# Substitutions in a minibinder against a Microvirga aerophila anti-sigma factor

The target is an anti-sigma factor from Microvirga aerophila, possibly a single domain of it: MLGFLLGWSVRNFDIPPLGASAQVRALKHDATSAHRLLAAGGLASAFLTAEEAQLQRWVQRRVGGSFKIPDLSEFGMRFMGGQILPYKQDNAVALLLYRDDKGGRVTVYLRAGEHGQTRLHSARLDDTLVFYWLDSRCGYVVAAAPDLERLSNIAKAVYDYFERPSDDGARL

The starting design is a 73-residue minibinder: NERRERRRELRSIERRLERAEERMERNGDSEEDRKIVRDLLKFVKKAMKRKPSPSTMLLILQIIKTILKKLLA

Modelled complex:
């Protein structure tokens, strides 16, 4: 009795708000499409740039002066490169690719010009697991093949990296 | 509308990639460069089967342009 009443209530409360749902849905689907490209054979090297300093400066202007490429080496992930793409007239996307020794790939997708404030969420889109959130500056997605425990740990680290307040005032 | 326009652009790019692959084979371009074009064509065809939104199609177009710019540099 209580179980099916709770299931009904949870389903009703899980329906996202219309405006936020559209924004979040677009963020997840676009980031998943980028991940699928970067997971495909040789396309990652053709797409990414090795100019890390230039990438960092561009992202810093959009998300704050304390941005550095997240270090995921504690998870066995090496940074392989990134790229900046125009997104709509006034905004941009930053894509970051990481790879482990077993050929596993993780993408971090930042979309400037998104405004919101969410907790860290997850969703599965077929062959891709994503963790995503919004803050006052950007939408963020961390994407990989479905390994919930591993990706949740990586995504929490990325989330903490971007959302941690700076006591020294380095972040604007 | 925007969806029709983006779809039209992607179909045009798909055709151009097919012709580029044929030209590169005739011209003796490297197998590495030819594989990039083949893989990109496979990606576009697969992505279009998912009936992407206009924003996703724009992202795909930007990725294609970035890869082609680097390939031709």
């Amino acid at each position: 009795m209580l179980g099916f009443l709770l299931g009904w209530s949870v389903r009703n409360f899980d329906i996202p708000p219309l405006g936020a749902s559209a924004q979040v849905r677009a963020l997840k689907h676009d980031a998943t499409s980028a991940h699928r490209l970067l997971a495909a054979g040789g396309l990652a090297s053709a797409f990414l740039t090795a100019e890390e300093a230039q990438l960092q400066r561009w992202v810093q202007r959009r998300v704050g002066g304390s941005f550095k490429i997240p270090d995921l080496s504690e998870f066995g992930m090496r940074f392989m490169g990134g790229q900046i793409l125009p997104y709509k007239q006034d905004n941009a996307v930053a894509l970051l690719l990481y790879r482990d020794d077993k050929g596993g790939r993780v993408t971090v997708y930042l979309r400037a010009g998104e405004h919101g404030q969410t907790r860290l969420h997850s969703a599965r889109l077929d062959d891709t697991l994503v963790f995503y959130w919004l803050d006052s500056r950007c939408g963020y997605v961390v994407a990989a093949a479905p390994d919930l425990e591993r990706l949740s740990n990586i995504a929490k680290a990325v989330y903490d990296y971007f959302e941690r307040p700076s006591d020294d005032g380095a972040r604007l | 509308n925007e969806r029709r326009e983006r779809r039209r652009e992607l179909r045009s790019i798909e055709r151009r990639l097919e012709r580029a692959e044929e030209r590169m084979e005739r011209n003796g371009d490297s197998e590495e460069d030819r594989k990039i074009v083949r893989d990109l064509l496979k990606f576009v065809k697969k992505a279009m089967k998912r009936k992407p939104s206009p924003s996703t199609m724009l992202l795909i177009l930007q990725i294609i342009k970035t890869i082609l710019k680097k390939l031709l540099a």

Every structure and binding outcome here comes from prediction, and none is measured.

The binder docks through helices 2 and 3. On helix 3, S55 and T56 hydrogen-bond to target D30, and L59 rests against it. Binder Q62, I63, T66 and I67 cover a largely hydrophobic surface around target L37, F47 and L85, while binder K70 hydrogen-bonds to the target backbone. On helix 2, D39 and L40 meet target L43, and binder F43 and R50 lie against target R36.

Each mutant is built from and compared with the reference, the best design so far.

## 1. K46R

From what the model says, K46R likely has little effect on binding. Neither lysine nor arginine holds a lasting target contact from this helix 2 position, and the charge is conserved. The starting design remains the reference.

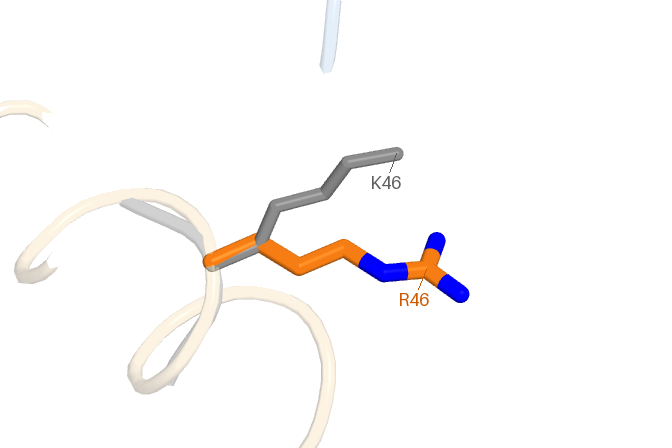
K46R, with the old side chain gray and the new one orange; target residues, blue in the close-ups, are too distant to appear here. The close-ups each come from a single predicted structure, whose polar contacts are dashed; the discussion ignores those that don't recur across predictions.

## 2. S55T

The S55T substitution is predicted to leave affinity about the same, and is not kept. Serine hydrogen-bonds to target D30, whereas threonine only grazes target A26 and D30. That bond seems dispensable, perhaps because binder T56 also engages the aspartate.

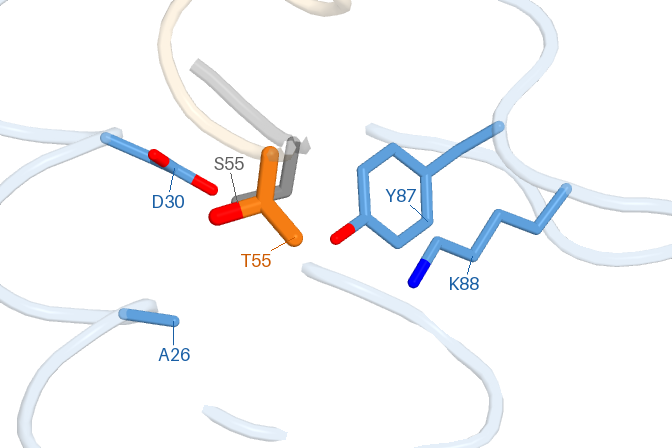
S55T beside target A26, D30, Y87 and K88.

## 3. T56Y

With T56Y in place, the binder is expected to hold the target more loosely. Threonine hydrogen-bonds to target D30 through both backbone and side chain. The mutant cannot be placed reliably, so loss of that arrangement is only a possible cause. T56 stays.

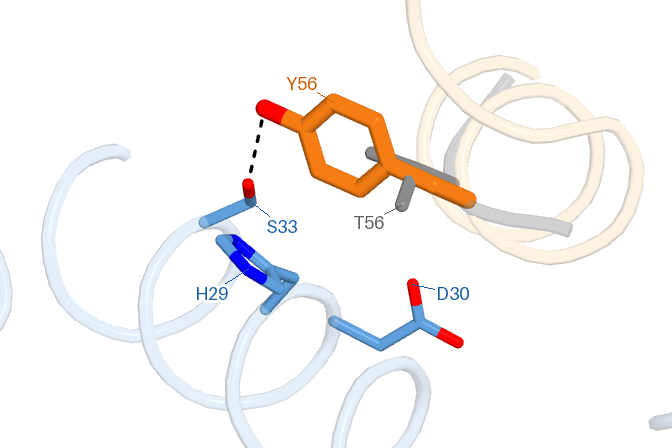
T56Y with target H29, D30 and S33.

## 4. L59A and I67V

The modelled interface after L59A and I67V is far less stable. In the reference, binder L59 meets target D30, and binder I67 meets target A46 and F47; the mutant has no dependable pose. Both substitutions remove hydrophobic bulk from helix 3, but this mutant cannot separate their effects. Both are dropped.

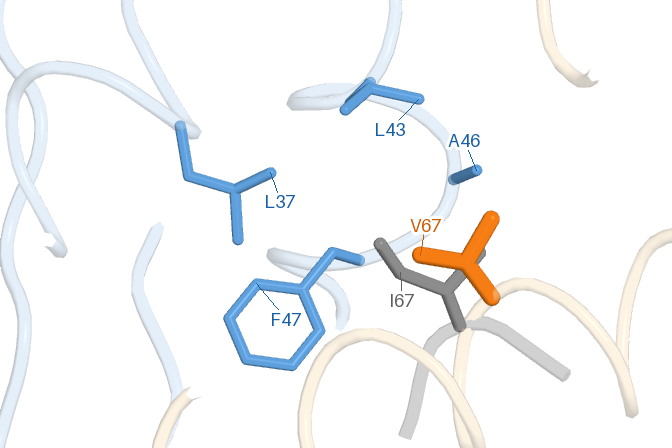
I67V among target L37, L43, A46 and F47.

## 5. K70W

According to the model, K70W likely diminishes binding. Lysine, near the end of helix 3, hydrogen-bonds to the backbone of target A46 and L48, while tryptophan finds no stable partner. The binder shifts, gaining some contacts but losing the bonds from its T56 to target D30. The slender lysine may help hold the helix in register, and it stays.

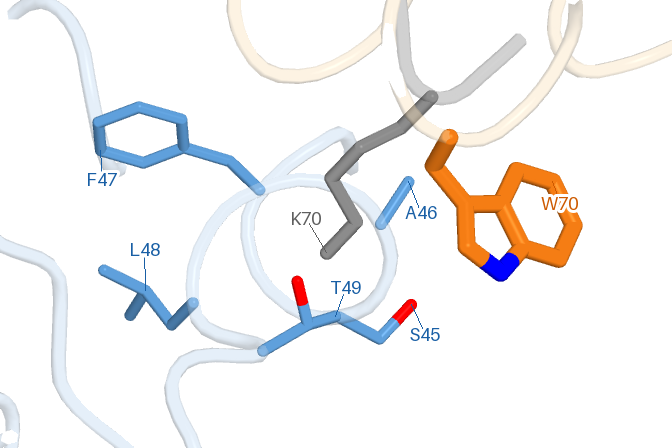
K70W near target S45, A46, F47, L48 and T49.

## 6. S53P

The S53P substitution boosts predicted affinity. In the loop before helix 3, serine only brushes target D30, whereas proline rests against target H29. Its ring adds nonpolar contact and may also stiffen the approach to the helix. This mutant becomes the reference.

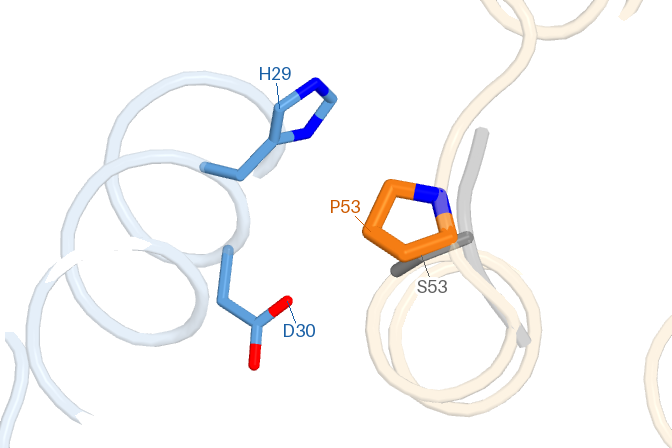
S53P beside target H29 and D30.

## 7. L59A

Once L59A is introduced, the binder is predicted to bind far more loosely. Leucine lies against target D30, and with alanine no reliable pose emerges, suggesting that a methyl group leaves too much space unfilled. L59A could therefore account for mutant 4, though the effect of I67V remains unknown. The reference is unchanged.

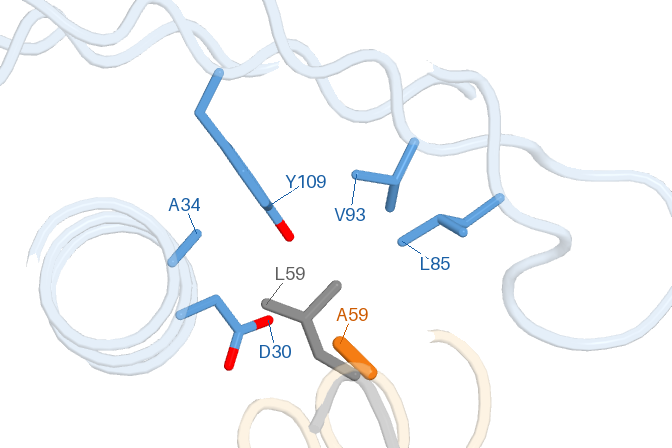
L59A laid onto the earlier design's pose, with target D30, A34, L85, V93 and Y109.

## 8. L59Y and I67Q

The computed interface after L59Y and I67Q is less stable. Binder position 59 trades target D30 for L37, F47 and L85, while position 67 trades target A46 and F47 for L43. The pose moves, and binder D39 and L40 lose target L43. Tyrosine may be too bulky, or glutamine too polar, for the original fit. Neither is kept.

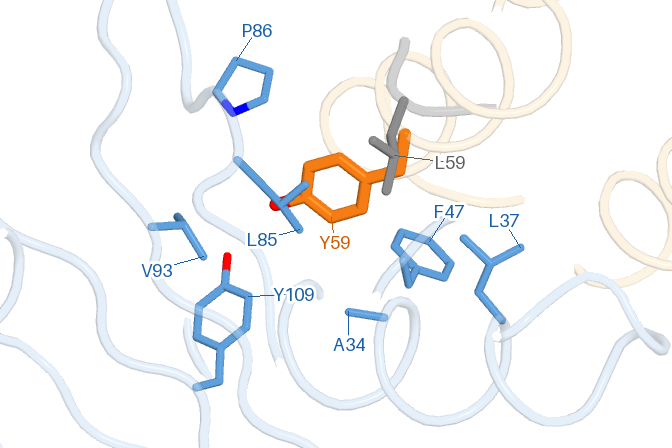
L59Y with the old binder laid onto the new pose, near target L37, F47 and L85.

## 9. R50Q

The model indicates that R50Q likely weakens binding. Arginine on helix 2 lies against target R36 despite their like charges. Glutamine removes the repulsion but makes no lasting contact, and the backbone bond from binder T56 to target D30 also disappears. These losses may outweigh the electrostatic relief, and R50 stays.

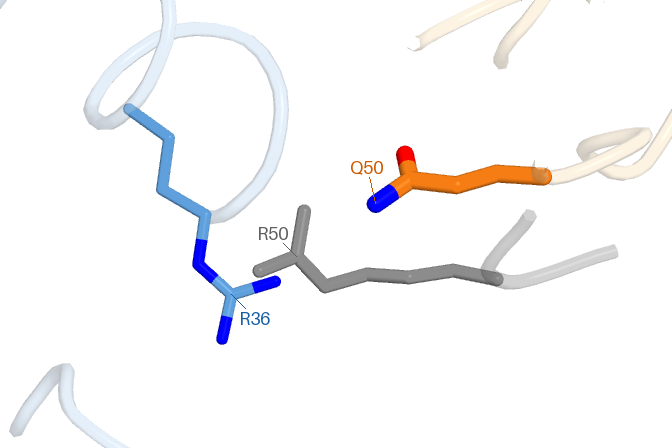
R50Q beside target R36.

## 10. R50Q and I67Y

Together, R50Q and I67Y spare predicted affinity. The binder shifts, Q50 now hydrogen-bonds to target R36, and position 67 leaves target A46 and F47 for L43. Since R50Q alone is unfavorable, tyrosine appears to compensate, possibly through the altered pose. With no net gain, the reference stands.

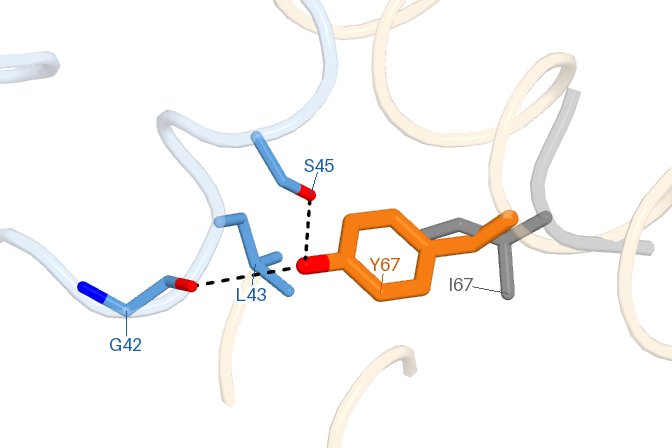
I67Y with the old binder laid onto the new pose, near target G42, L43 and S45.

## 11. D39V and L59I

With D39V and L59I, the binder is expected to bind far more tightly. On helix 2, valine keeps the contact with target L43, offering it a nonpolar neighbor in place of a carboxylate. On helix 3, isoleucine keeps target D30 and also reaches target Y87 and V93. Binder S55 gains a hydrogen bond to target D30 and binder I63 reaches target L38, although binder R50 loses its packing against target R36.

Better hydrophobic matching at either site could explain the gain, and neither substitution is tested alone. Both enter the reference.

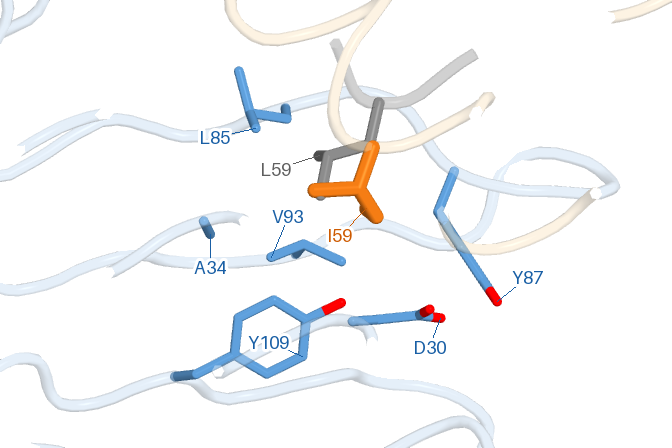
L59I among target D30, A34, L85, Y87, V93 and Y109.

## 12. I59T and T66R

After I59T and T66R, the predicted interface is less stable. Threonine gives up isoleucine's packing against target D30, Y87 and V93, and only skims the surface. Arginine keeps the contacts with target F47 and Q83 and adds hydrogen bonds to target Q83 and the I84 backbone. Lost packing at binder position 59 is the likelier cause, though it is not isolated. Both are discarded.

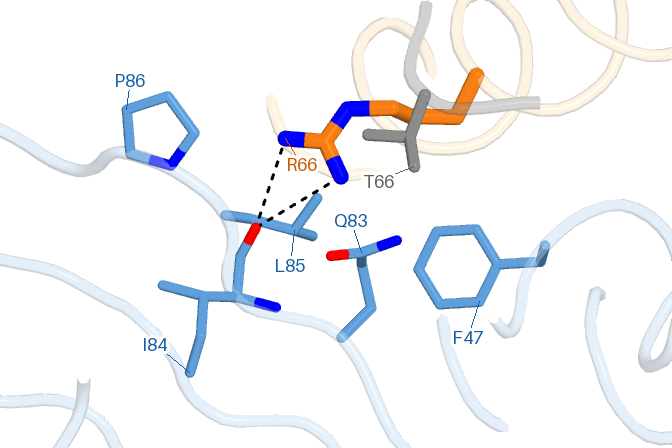
T66R with target F47, Q83, I84, L85 and P86.

## 13. F43E

From what the model says, F43E likely enhances binding. Phenylalanine on helix 2 touches target L37, while glutamate touches target L37 and A40. Binder R50 regains its packing against target R36, and binder T56 settles against target D30. Glutamate's methylenes may supply the packing while its charge suits the nearby arginines, although no salt bridge from it is seen. F43E joins the reference.

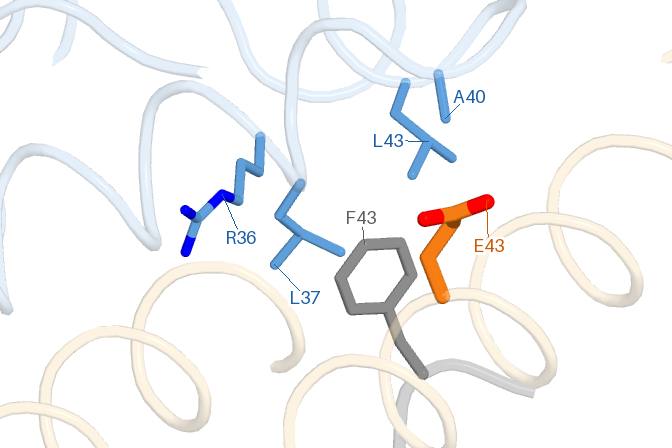
F43E beside target R36, L37, A40 and L43.

## 14. V44I

The V44I substitution leaves computed affinity essentially unchanged. Valine scarcely reaches target L37, and isoleucine has no persistent contact, so this helix 2 position appears peripheral. New contacts from binder I36 and I60 bring no evident benefit, and V44 stays.

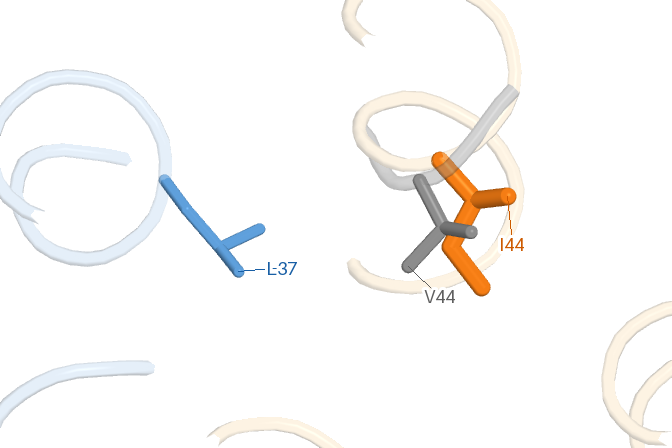
V44I near target L37.

## 15. I63Y

Once I63Y is made, the binder is predicted to bind much more loosely. Isoleucine, midway along helix 3, sits among target A34, L37, L38 and F47. Tyrosine hydrogen-bonds to the backbone of target L37 but loses target A34 and L38. Binder E43 also loses target A40, and binder R50 loses its packing against target R36 and its salt bridge to target D126. The ring probably fits this patch poorly and disturbs helix 2, so I63 is retained.

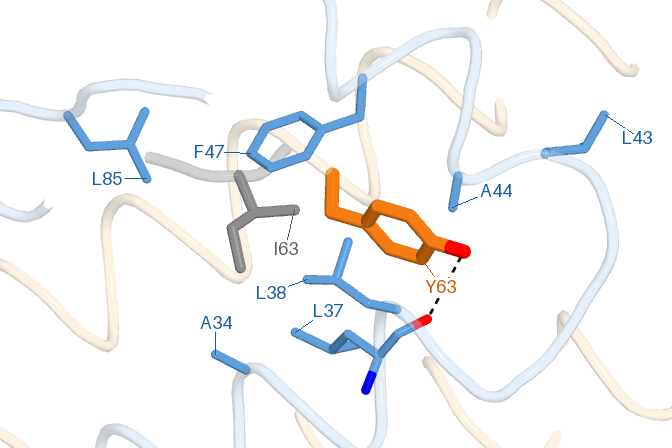
I63Y among target A34, L37, L38, F47 and L85.

## 16. T56F

The modelled interface after T56F is far less stable. Phenylalanine preserves the backbone bond to target D30 but loses threonine's side-chain bond and packing there. Binder R50 loses contacts with target R36 and D126, as does binder S55 with target Y87. Together with T56Y, this suggests that the site needs a small hydrogen-bond donor. The reference holds.

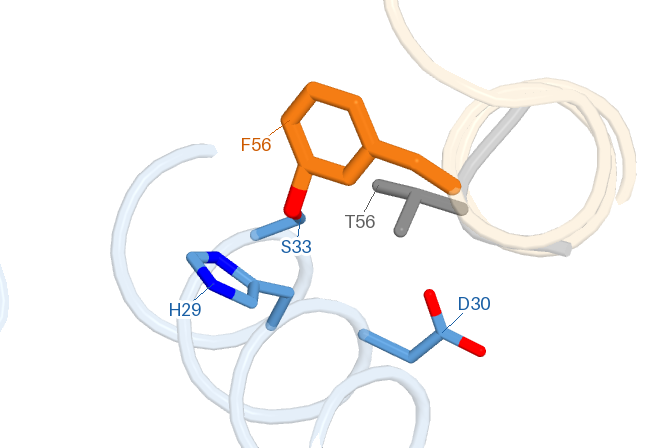
T56F with target H29, D30 and S33.

## 17. T66I

By the model's account, T66I likely makes little difference to binding. Isoleucine keeps threonine's contacts with target F47 and Q83 and adds target L85, which binder I59 and I63 now also touch. The contacts do not explain why the extra packing brings no gain. T66I is not carried forward.

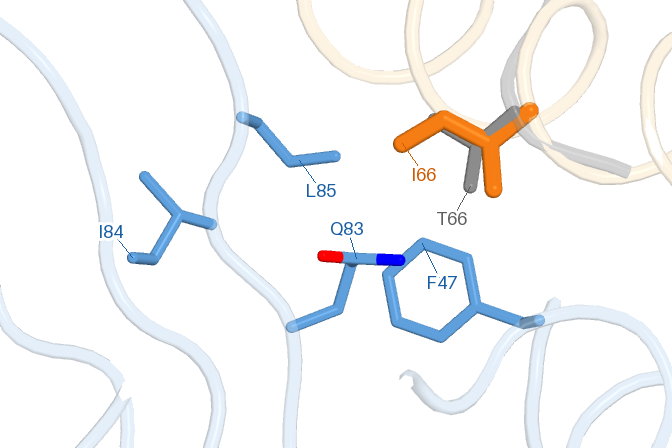
T66I beside target F47, Q83, I84 and L85.

## The final design

The best design is mutant 13, which carries D39V, F43E, S53P and L59I. It is predicted to bind far better than the start, with a confidently modelled interface.

Its sequence is: NERRERRRELRSIERRLERAEERMERNGDSEEDRKIVRVLLKEVKKAMKRKPPPSTMLIILQIIKTILKKLLA

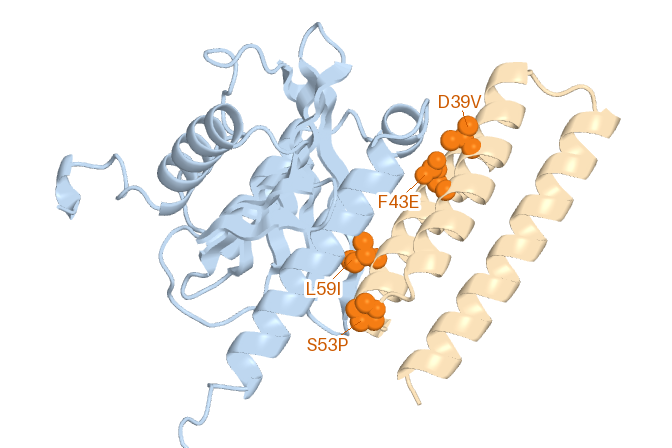
The final complex, with the target pale blue, the binder pale orange and side chains that differ from the start as orange spheres.

## What this target wants from a binder

The predictions favor an aliphatic core on helix 3. Binder I63 fills the patch formed by target A34, L37, L38 and F47, with binder I67 alongside. Binder position 59 appears to need a medium-sized hydrophobic side chain. Isoleucine does best there, in combination with valine at binder position 39 against target L43.

Polar contacts flank this core: binder T56 bonds to target D30 at one end, and binder K70 to the backbone of target L48 at the other. The models also favor proline at binder position 53 against target H29, glutamate at 43 beside target L37 and A40, and arginine at 50 near target R36 and D126.

Binder positions 44, 46, 55 and 66 tolerate the single substitutions tried, without predicted gain. The predictions argue against alanine at 59, glutamine alone at 50, and aromatic rings at 56, 63 or 70, even where a ring brings a new hydrogen bond.